Mutating an antibody Fv against a phage connector protein

The target was a phage gp6-like head-tail connector protein, or possibly one domain of it: MSIVSLETLKEHLRYDDDDNDMMLQGYLDAADSVVKNYITDEFESEYPKAIHQAILLLCGFWDKHRNAESETPVNGNYLPMPVQSLLFHYRKPTAI

The starting binder was an antibody Fv with these heavy-chain and light-chain variable domains: VH: EVQLVESGGGLVQPGGSLRLSCAASGFTLSNYDIHWVRQAPGKGLEWVGLINLSKGIIIYDPKFQDRATISADNSKNTAYLQMNSLRAEDTAVYYCARDGVYYIDYWGQGTLVTVSS VL: DIQMTQSPSSLSASVGDRVTITCRASRDVFVFLNWYQQKPGKAPKVLIYYTKFLGEGVPSRFSGSGSGTDYTLTISSLQPEDFATYYCLQRFSRRGTFGQGTKVEIK

Predicted starting complex, target first:
């Protein structure tokens, strides 16, 4: 169901046990929602690699900031600039 | 100001041990991936391992796993690299470095370890 | 473990030249590939992260590209201050792996 697997996220974020799986799955679920709400293009089966990369970057951003302050990691209104850059090509203006 | 300062380098005999320190200031060390990277004279960068106390992880390059120990002391905001059974090829500048959100953003100045008989 | 192979090991070029350095991974690193610059006696400094994004304060003459196992750093117009050694670092897996480095000498 997830665009990015929990196993891939754990490898990328350098987790080596199961103690944080619920939190990390929460990151994946939130990132899927944020990215899908941000893009306008639709995909029937496979998402482009740029979408996978954006999800990993967004999860990484939330993971790095979970200890610094009481930020809301599931707030989809802010996207880090590298995430926006990756998603730009999948976001079409409706009208000009 | 984010700063990392390595110490504990010097001359060591083959077969000896060293314990390097990485003192951090301007941030809470335990919340970050802290890398150890070394560079032999005239050679490239070589990753040794990392620690992140808040994640409870310590990861080594397999080449060092049998004789390196990475640790940290949160009360001193300091990370450590202990290496045993030193050889001439362990002569290098040893850096500690902070991994930021997407890349390693701060490096220490390095500390030189010379292993010679 | 993921092996990174850089080429060339060294090169000489003139100011204004376009310089290209390549990095090949032993397996797909999913574009999590960073480039670092190191000048003699100094610690490394990030240039490019996640294949194509510029680090803070990095001049736009530096660019990156690639996917899968093959990645490229390009300097579009070489400047005298670009004399340095350049390293790729895969940042996909738990264990970071550097390429062996590319020394750029300016004539």
């Amino acid at each position: 169901m997830s665009i990015v697997s929990l196993e891939t996220l754990k490898e990328h974020l350098r987790y080596d046990d199961d103690d944080n799986d619920m939190m990390l799955q929460g990151y994946l679920d939130a990132a899927d929602s944020v990215v899908k709400n941000y893009i306008t293009d639709e995909f029937e089966s496979e998402y482009p690699k740029a979408i996978h990369q954006a999800i990993l970057l967004l999860c990484g951003f939330w993971d790095k900031h979970r200890n610094a302050e009481s930020e809301t990691p599931v707030n989809g209104n802010y996207l880090p600039m590298p995430v926006q850059s990756l998603l730009f090509h999948y976001r079409k203006p409706t009208a000009i | 100001e984010v700063q990392l300062v390595e110490s504990g380098g010097g001359l060591v005999q083959p077969g000896g041990s060293l314990r390097l320190s990485c003192a951090a200031s301007g941030f809470t060390l335990s919340n970050y991936d802290i890398h150890w990277v070394r560079q032999a004279p005239g050679k490239g960068l070589e990753w040794v391992g990392l620690i992140n106390l808040s994640k409870g992880i310590i990861i080594y390059d397999p080449k060092f796993q049998d004789r390196a120990t990475i640790s940290a002391d949160n009360s001193k905001n300091t990370a450590y690299l202990q290496m045993n059974s030193l050889r001439a090829e362990d002569t290098a500048v040893y850096y500690c470095a902070r991994d930021g959100v997407y890349y390693i953003d701060y490096w220490g100045q390095g500390t030189l370890v010379t292993v010679s008989s | 473990d993921i092996q990174m192979t850089q080429s060339p090991s060294s090169l000489s070029a003139s100011v204004g030249d376009r310089v290209t350095i390549t990095c090949r991974a032993s397996r797909d690193v999913f574009v999590f590939l960073n480039w670092y610059q190191q000048k003699p006696g100094k610690a490394p400094k990030v240039l490019i992260y996640y294949t194509k994004f510029l680090g803070e304060g990095v001049p736009s003459r530096f660019s990156g590209s690639g996917s899968g196992t093959d990645y490229t750093l390009t300097i579009s117009s070489l400047q005298p201050e670009d004399f340095a050694t350049y390293y790729c670092l895969q940042r996909f897996s738990r264990r970071g792996t550097f390429g062996q480095g590319t020394k750029v000498e300016i004539k």

The site comprised target helical residues around His12, from Lys49 to Lys64, and from Met81 to Leu86, with loop residues including Arg14, Tyr15 and Arg66. At the start, target Arg14 lay among heavy-chain Asp33, Leu50, Ile57, Ile59 and Asp99 and light-chain Arg91 and Arg94. Numbering is sequential along each chain, following no antibody scheme. Nothing was measured: both the structures and the binding outcomes were computed. Each trial was compared with its parent, the best design up to that point.

In trial 1, heavy-chain Leu50Trp ranked far worse than the starting design. The leucine, in CDR-H2, had packed against target Arg14, whereas the variant could not be placed reliably on the target. The bulky indole probably did not fit the space beside the arginine.

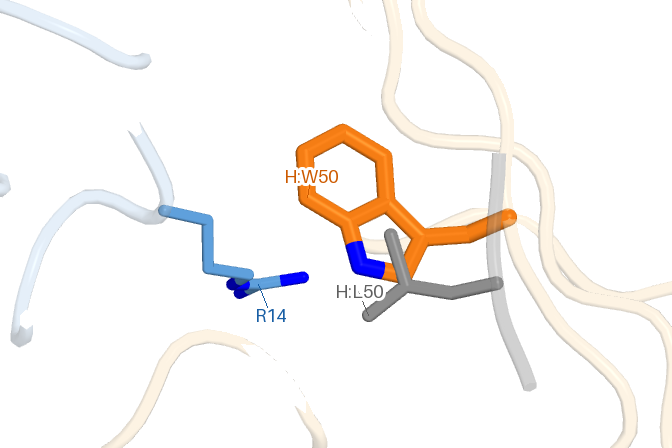
Heavy-chain Leu50Trp beside target Arg14, with the old side chain gray, the new one orange and the target blue. Dashes in these pictures mark polar contacts in a single prediction; the discussion ignores those that don't recur across predictions.

In trial 2, heavy-chain Leu50Asp was predicted to weaken binding. An acid near target Arg14 could in principle form a salt bridge, but again no dependable pose emerged. Together, the two substitutions suggested that this position needed a medium-sized nonpolar side chain.

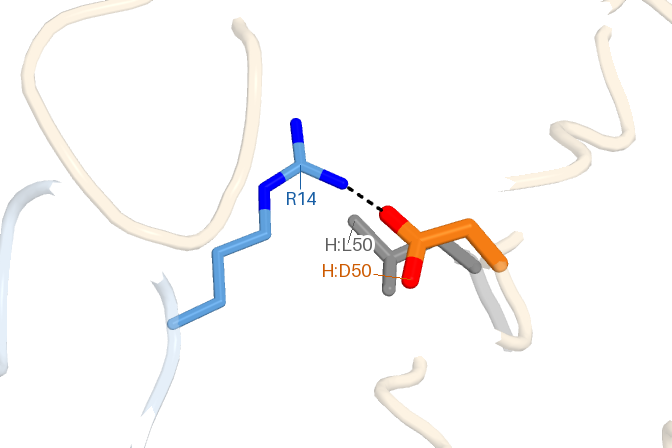
Heavy-chain Leu50Asp with target Arg14.

Trial 3, heavy-chain Asn31Gln+Asp99Gln+Gly100Pro, had a large negative predicted effect. Asn31 had rested on target Asn67, while in CDR-H3 Asp99 had formed a salt bridge with target Arg14 and Gly100 had grazed target Lys64. The variant's pose was uncertain. Losing a charge or stiffening the loop could each have mattered, but the mutations were not separated.

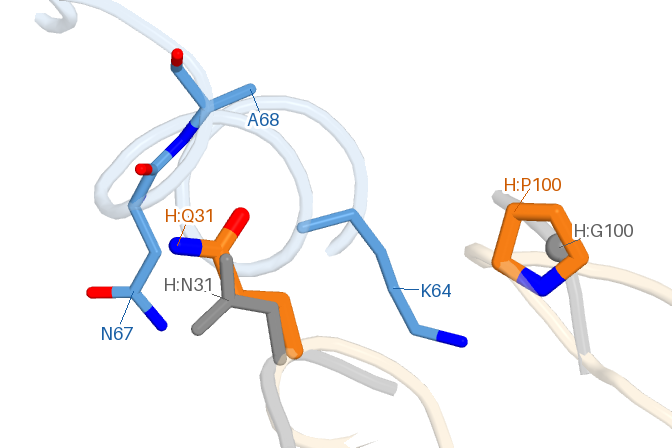
Heavy-chain Asn31Gln and Gly100Pro, laid onto the parent's pose, near target Lys64, Asn67 and Ala68.

With heavy-chain Asn31Leu in trial 4, predicted binding was essentially unchanged. This CDR-H1 position lost its contact with target Asn67 and found no stable replacement, so that contact appeared to contribute little. The starting design remained the parent.

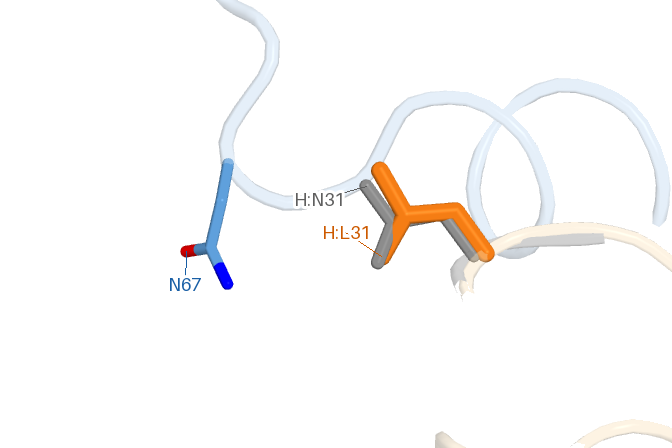
Heavy-chain Asn31Leu with target Asn67.

Trial 5, light-chain Arg91Glu, improved predicted binding. The CDR-L3 arginine had packed against target Arg14, holding two positive charges close together. Glutamate formed a salt bridge there instead, so the likely explanation was repulsion turned into attraction. Nearby, light-chain Arg27 took over the salt bridge to target Glu11 from light-chain Arg94, and heavy-chain Tyr102 exchanged target Leu57 for Phe61. This variant became the parent.

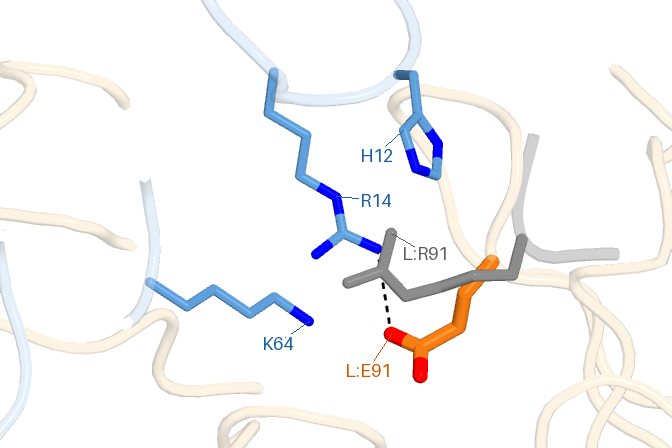
Light-chain Arg91Glu with target His12, Arg14 and Lys64.

Trial 6 combined heavy-chain Tyr102Gly with light-chain Glu91Arg+Arg95Thr, and it ranked far worse. Glycine gave up the packing on target Phe61, and position 95 made no lasting contact with either side chain. Arg91 again brought a positive charge next to target Arg14, which also lost its contacts with heavy-chain Leu50 and Asp99. Reversing the previous gain probably contributed, although the other mutations may have too.

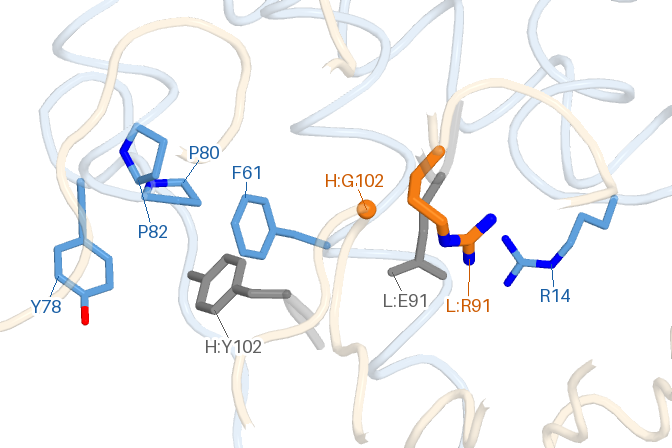
Light-chain Glu91Arg and heavy-chain Tyr102Gly with target Arg14, Phe61, Tyr78, Pro80 and Pro82.

In trial 7, heavy-chain Asn31Leu+Asp99Glu with light-chain Phe92Ser reduced predicted binding. Leu31 lost a hydrogen bond to the backbone of target Asn67 but packed on Asn67 and Glu69, and Glu99 kept the salt bridges to target Arg14 and Lys64. Ser92 retained a backbone hydrogen bond to target His12 but lost the ring's packing on Thr8 and His12. That lost packing was a plausible cause, though it was not isolated.

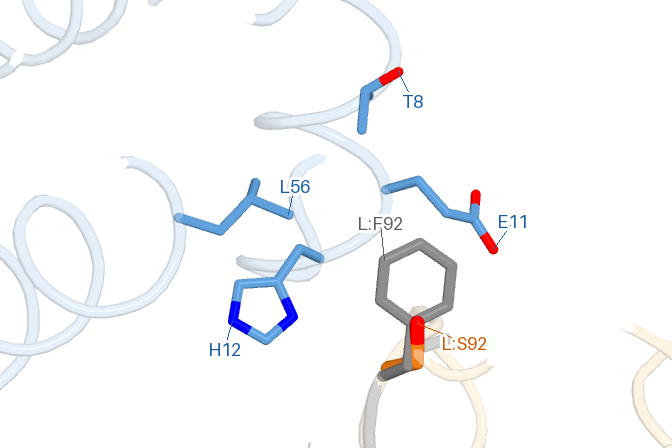
Light-chain Phe92Ser with target Thr8, Glu11, His12 and Leu56.

Light-chain Phe32Gln, in trial 8, was predicted to be strongly deleterious. The CDR-L1 phenylalanine had covered target His12, Leu56 and Leu57, whereas glutamine reached only His12. A polar amide is a poor partner for two leucines, and the size of the drop suggested that this hydrophobic patch was an anchor.

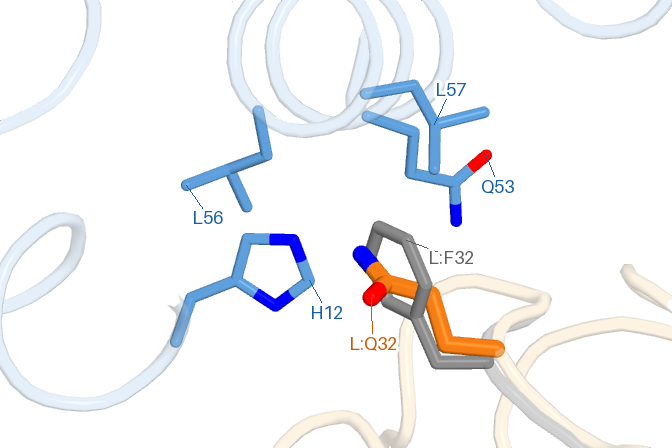
Light-chain Phe32Gln with target His12, Gln53, Leu56 and Leu57.

Trial 9, heavy-chain Lys55Ser+Tyr102Asp with light-chain Asp28Glu, ranked worse. Ser55 lost the lysine's salt bridge to target Asp63, its packing on Tyr15 and its hydrogen bond to the Leu13 backbone. Glu28 only brushed target Lys49, with which aspartate had paired. Asp102 traded packing on target Phe61 for a hydrogen bond to His12 and a salt bridge to Lys64. The pose shifted, and target Arg14 lost contact with heavy-chain Asp33, Leu50 and Asp99, so the result could not be assigned to one mutation.

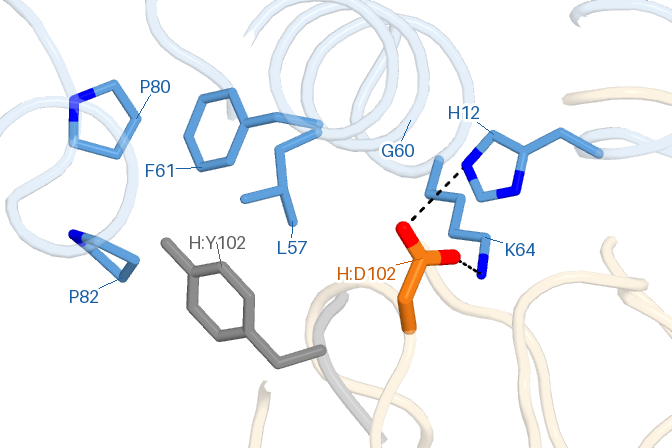
Heavy-chain Tyr102Asp with target His12, Leu57, Gly60, Phe61, Lys64, Pro80 and Pro82.

In trial 10, light-chain Lys52Glu was predicted to be neutral. The CDR-L2 lysine had hydrogen-bonded to target Ser85, which glutamate scarcely reached. Neither that bond nor the sign of the charge seemed important here.

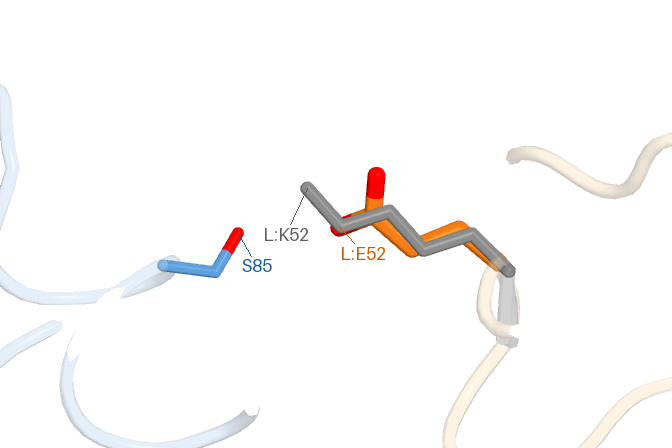
Light-chain Lys52Glu with target Ser85.

Light-chain Phe92Tyr, in trial 11, ranked about level with the parent. Tyrosine kept the backbone hydrogen bond to target His12 and packed on Leu56 in place of Thr8 and His12. One aromatic ring apparently served as well as the other, and the parent was retained.

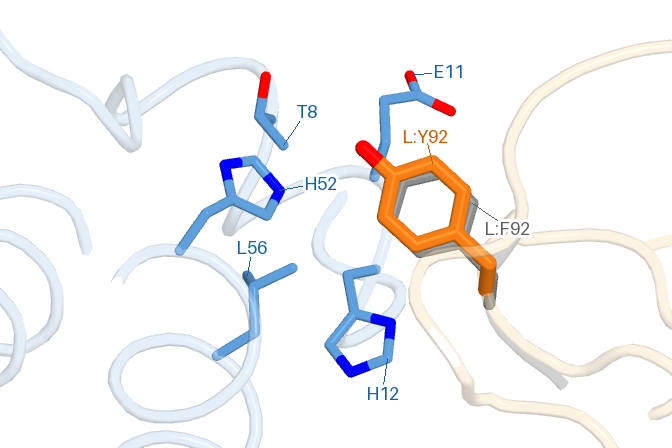
Light-chain Phe92Tyr with target Thr8, Glu11, His12, His52 and Leu56.

In trial 12, the predicted effect of heavy-chain Tyr102Ser was positive. The CDR-H3 tyrosine had packed on target Phe61, whereas serine hydrogen-bonded to target His12, and neighboring heavy-chain Val101 gained packing on target Gly60. A small polar group may have let the loop settle better against the helices. Glycine and aspartate had appeared here only alongside other mutations, so their own effects remained unknown. Ser102 was carried forward.

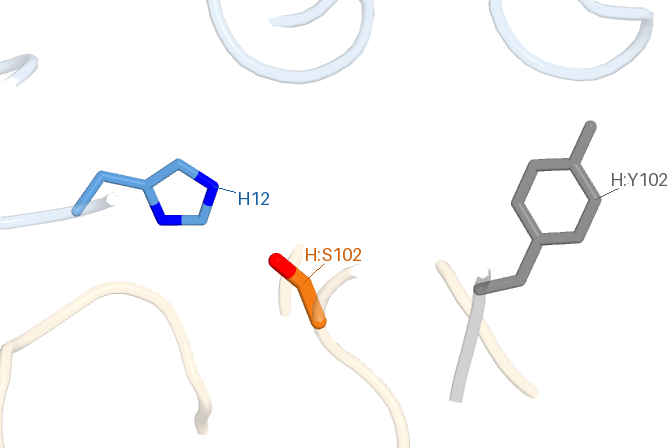
Heavy-chain Tyr102Ser with target His12, the old binder laid onto the new pose.

Trial 13, heavy-chain Tyr32Asn with light-chain Phe30Tyr+Val31Ile, was predicted to strengthen binding. Asn32 replaced packing on target Lys64 with a hydrogen bond to it. Tyr30 kept the contacts with target His52, Gln53 and Leu56, while Ile31, one carbon larger than valine, added target Leu86 to Gln53 and Leu57. Either the polar contact or the fuller hydrophobic packing could have helped. All three mutations entered the new parent.

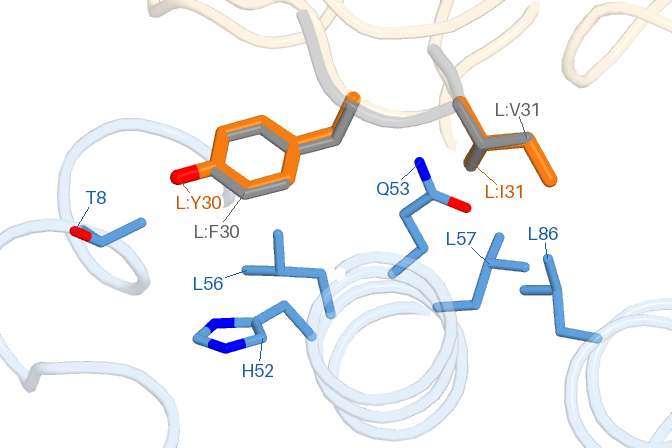
Light-chain Phe30Tyr+Val31Ile with target Thr8, His52, Gln53, Leu56, Leu57 and Leu86.

In trial 14, heavy-chain Asp33Pro left predicted binding about the same. Proline in CDR-H1 made no persistent contact, and the salt bridges from both heavy-chain Asp33 and Asp99 to target Arg14 disappeared. Light-chain Arg94 gained a salt bridge to target Asp16, which may have compensated, but the contacts did not fully explain this tolerance. Asp33 stayed.

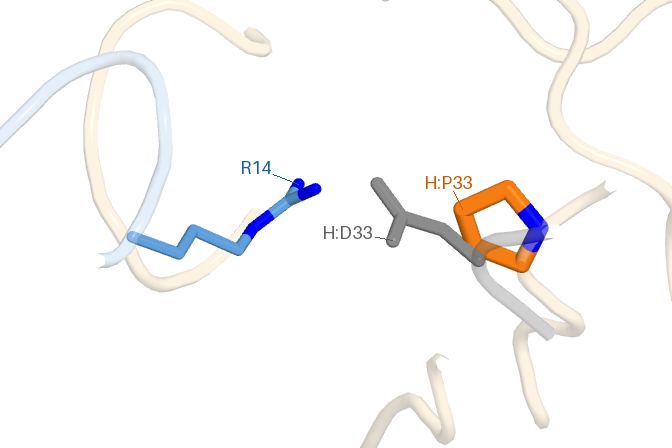
Heavy-chain Asp33Pro with target Arg14.

Heavy-chain Asp99Pro, in trial 15, had a negative predicted effect. Aspartate had provided a salt bridge to target Arg14 and a backbone hydrogen bond to Lys64, whereas proline only skimmed Lys64. Heavy-chain Val101 also came away from target Gly60 and Lys64, and heavy-chain Ser102 from target His12. Because the same salt bridge had vanished without penalty in trial 14, disturbance of CDR-H3 seemed the likelier cause.

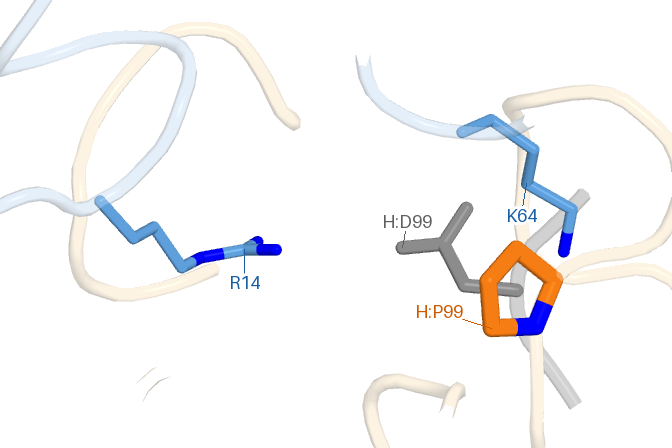
Heavy-chain Asp99Pro with target Arg14 and Lys64.

Trial 16, heavy-chain Ser54Asp, made no appreciable difference to predicted binding. This CDR-H2 position went from a marginal contact with target Arg66 to a backbone hydrogen bond with it. The carboxylate formed no salt bridge, which may be why the added charge brought nothing, and the parent was kept.

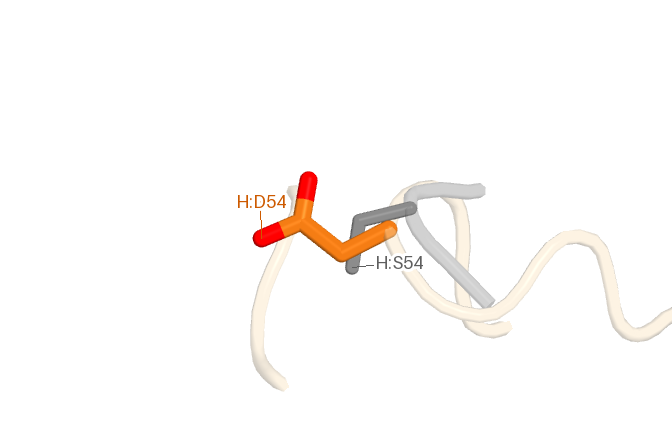
Heavy-chain Ser54Asp, with no target residue near enough to be drawn.

In trial 17, heavy-chain Lys55Phe sharply reduced predicted binding. The CDR-H2 lysine had packed on target Tyr15 and paired with Asp63. Phenylalanine lay against target Asp63, Lys64 and Arg66 without a complementary charge, and target Arg14 lost heavy-chain Asp33, Leu50 and Ile57. As the serine-containing variant in trial 9 had also loosened contacts with Arg14, the lysine may have helped hold this whole region in place.

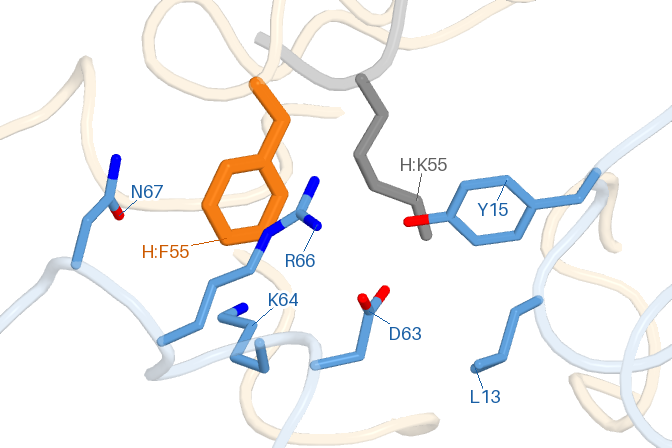
Heavy-chain Lys55Phe with target Leu13, Tyr15, Asp63, Lys64, Arg66 and Asn67.

The best design overall came from trial 13 and carried heavy-chain Tyr32Asn+Tyr102Ser and light-chain Phe30Tyr+Val31Ile+Arg91Glu. It ranked far better than the start, and its interface was predicted with confidence.

Its sequences were: VH: EVQLVESGGGLVQPGGSLRLSCAASGFTLSNNDIHWVRQAPGKGLEWVGLINLSKGIIIYDPKFQDRATISADNSKNTAYLQMNSLRAEDTAVYYCARDGVSYIDYWGQGTLVTVSS VL: DIQMTQSPSSLSASVGDRVTITCRASRDVYIFLNWYQQKPGKAPKVLIYYTKFLGEGVPSRFSGSGSGTDYTLTISSLQPEDFATYYCLQEFSRRGTFGQGTKVEIK

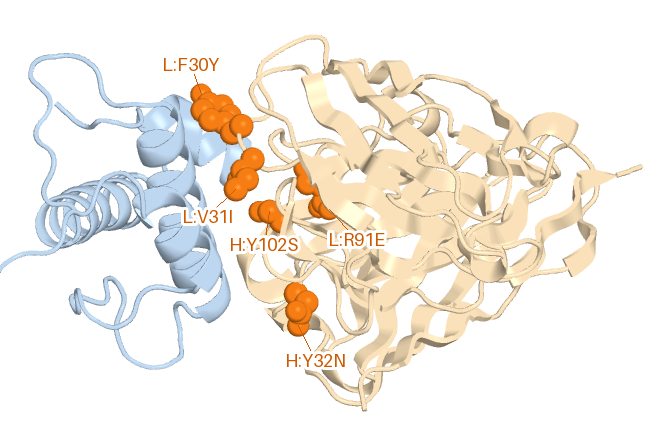
The final complex, with the target pale blue, the binder pale orange and the side chains that differ from the start as orange spheres.

For this target, the predictions favored surrounding Arg14 with acidic and aliphatic side chains, notably glutamate at light-chain 91 and leucine at heavy-chain 50. They also favored an aromatic ring at light-chain 32 over target Leu56 and Leu57, and lysine at heavy-chain 55 opposite target Asp63. In CDR-H3, the preferred arrangement had aspartate at heavy-chain 99 and a small serine at 102, facing target His12. Either phenylalanine or tyrosine suited light-chain 92, while heavy-chain Asn32 and light-chain Tyr30 and Ile31 were supported only as a group.

Heavy-chain 31, 33 and 54 and light-chain 52 each tolerated a substitution with no predicted gain. The predictions argued against arginine at light-chain 91, tryptophan or aspartate at heavy-chain 50, a polar amide at light-chain 32, phenylalanine at heavy-chain 55 and proline at heavy-chain 99.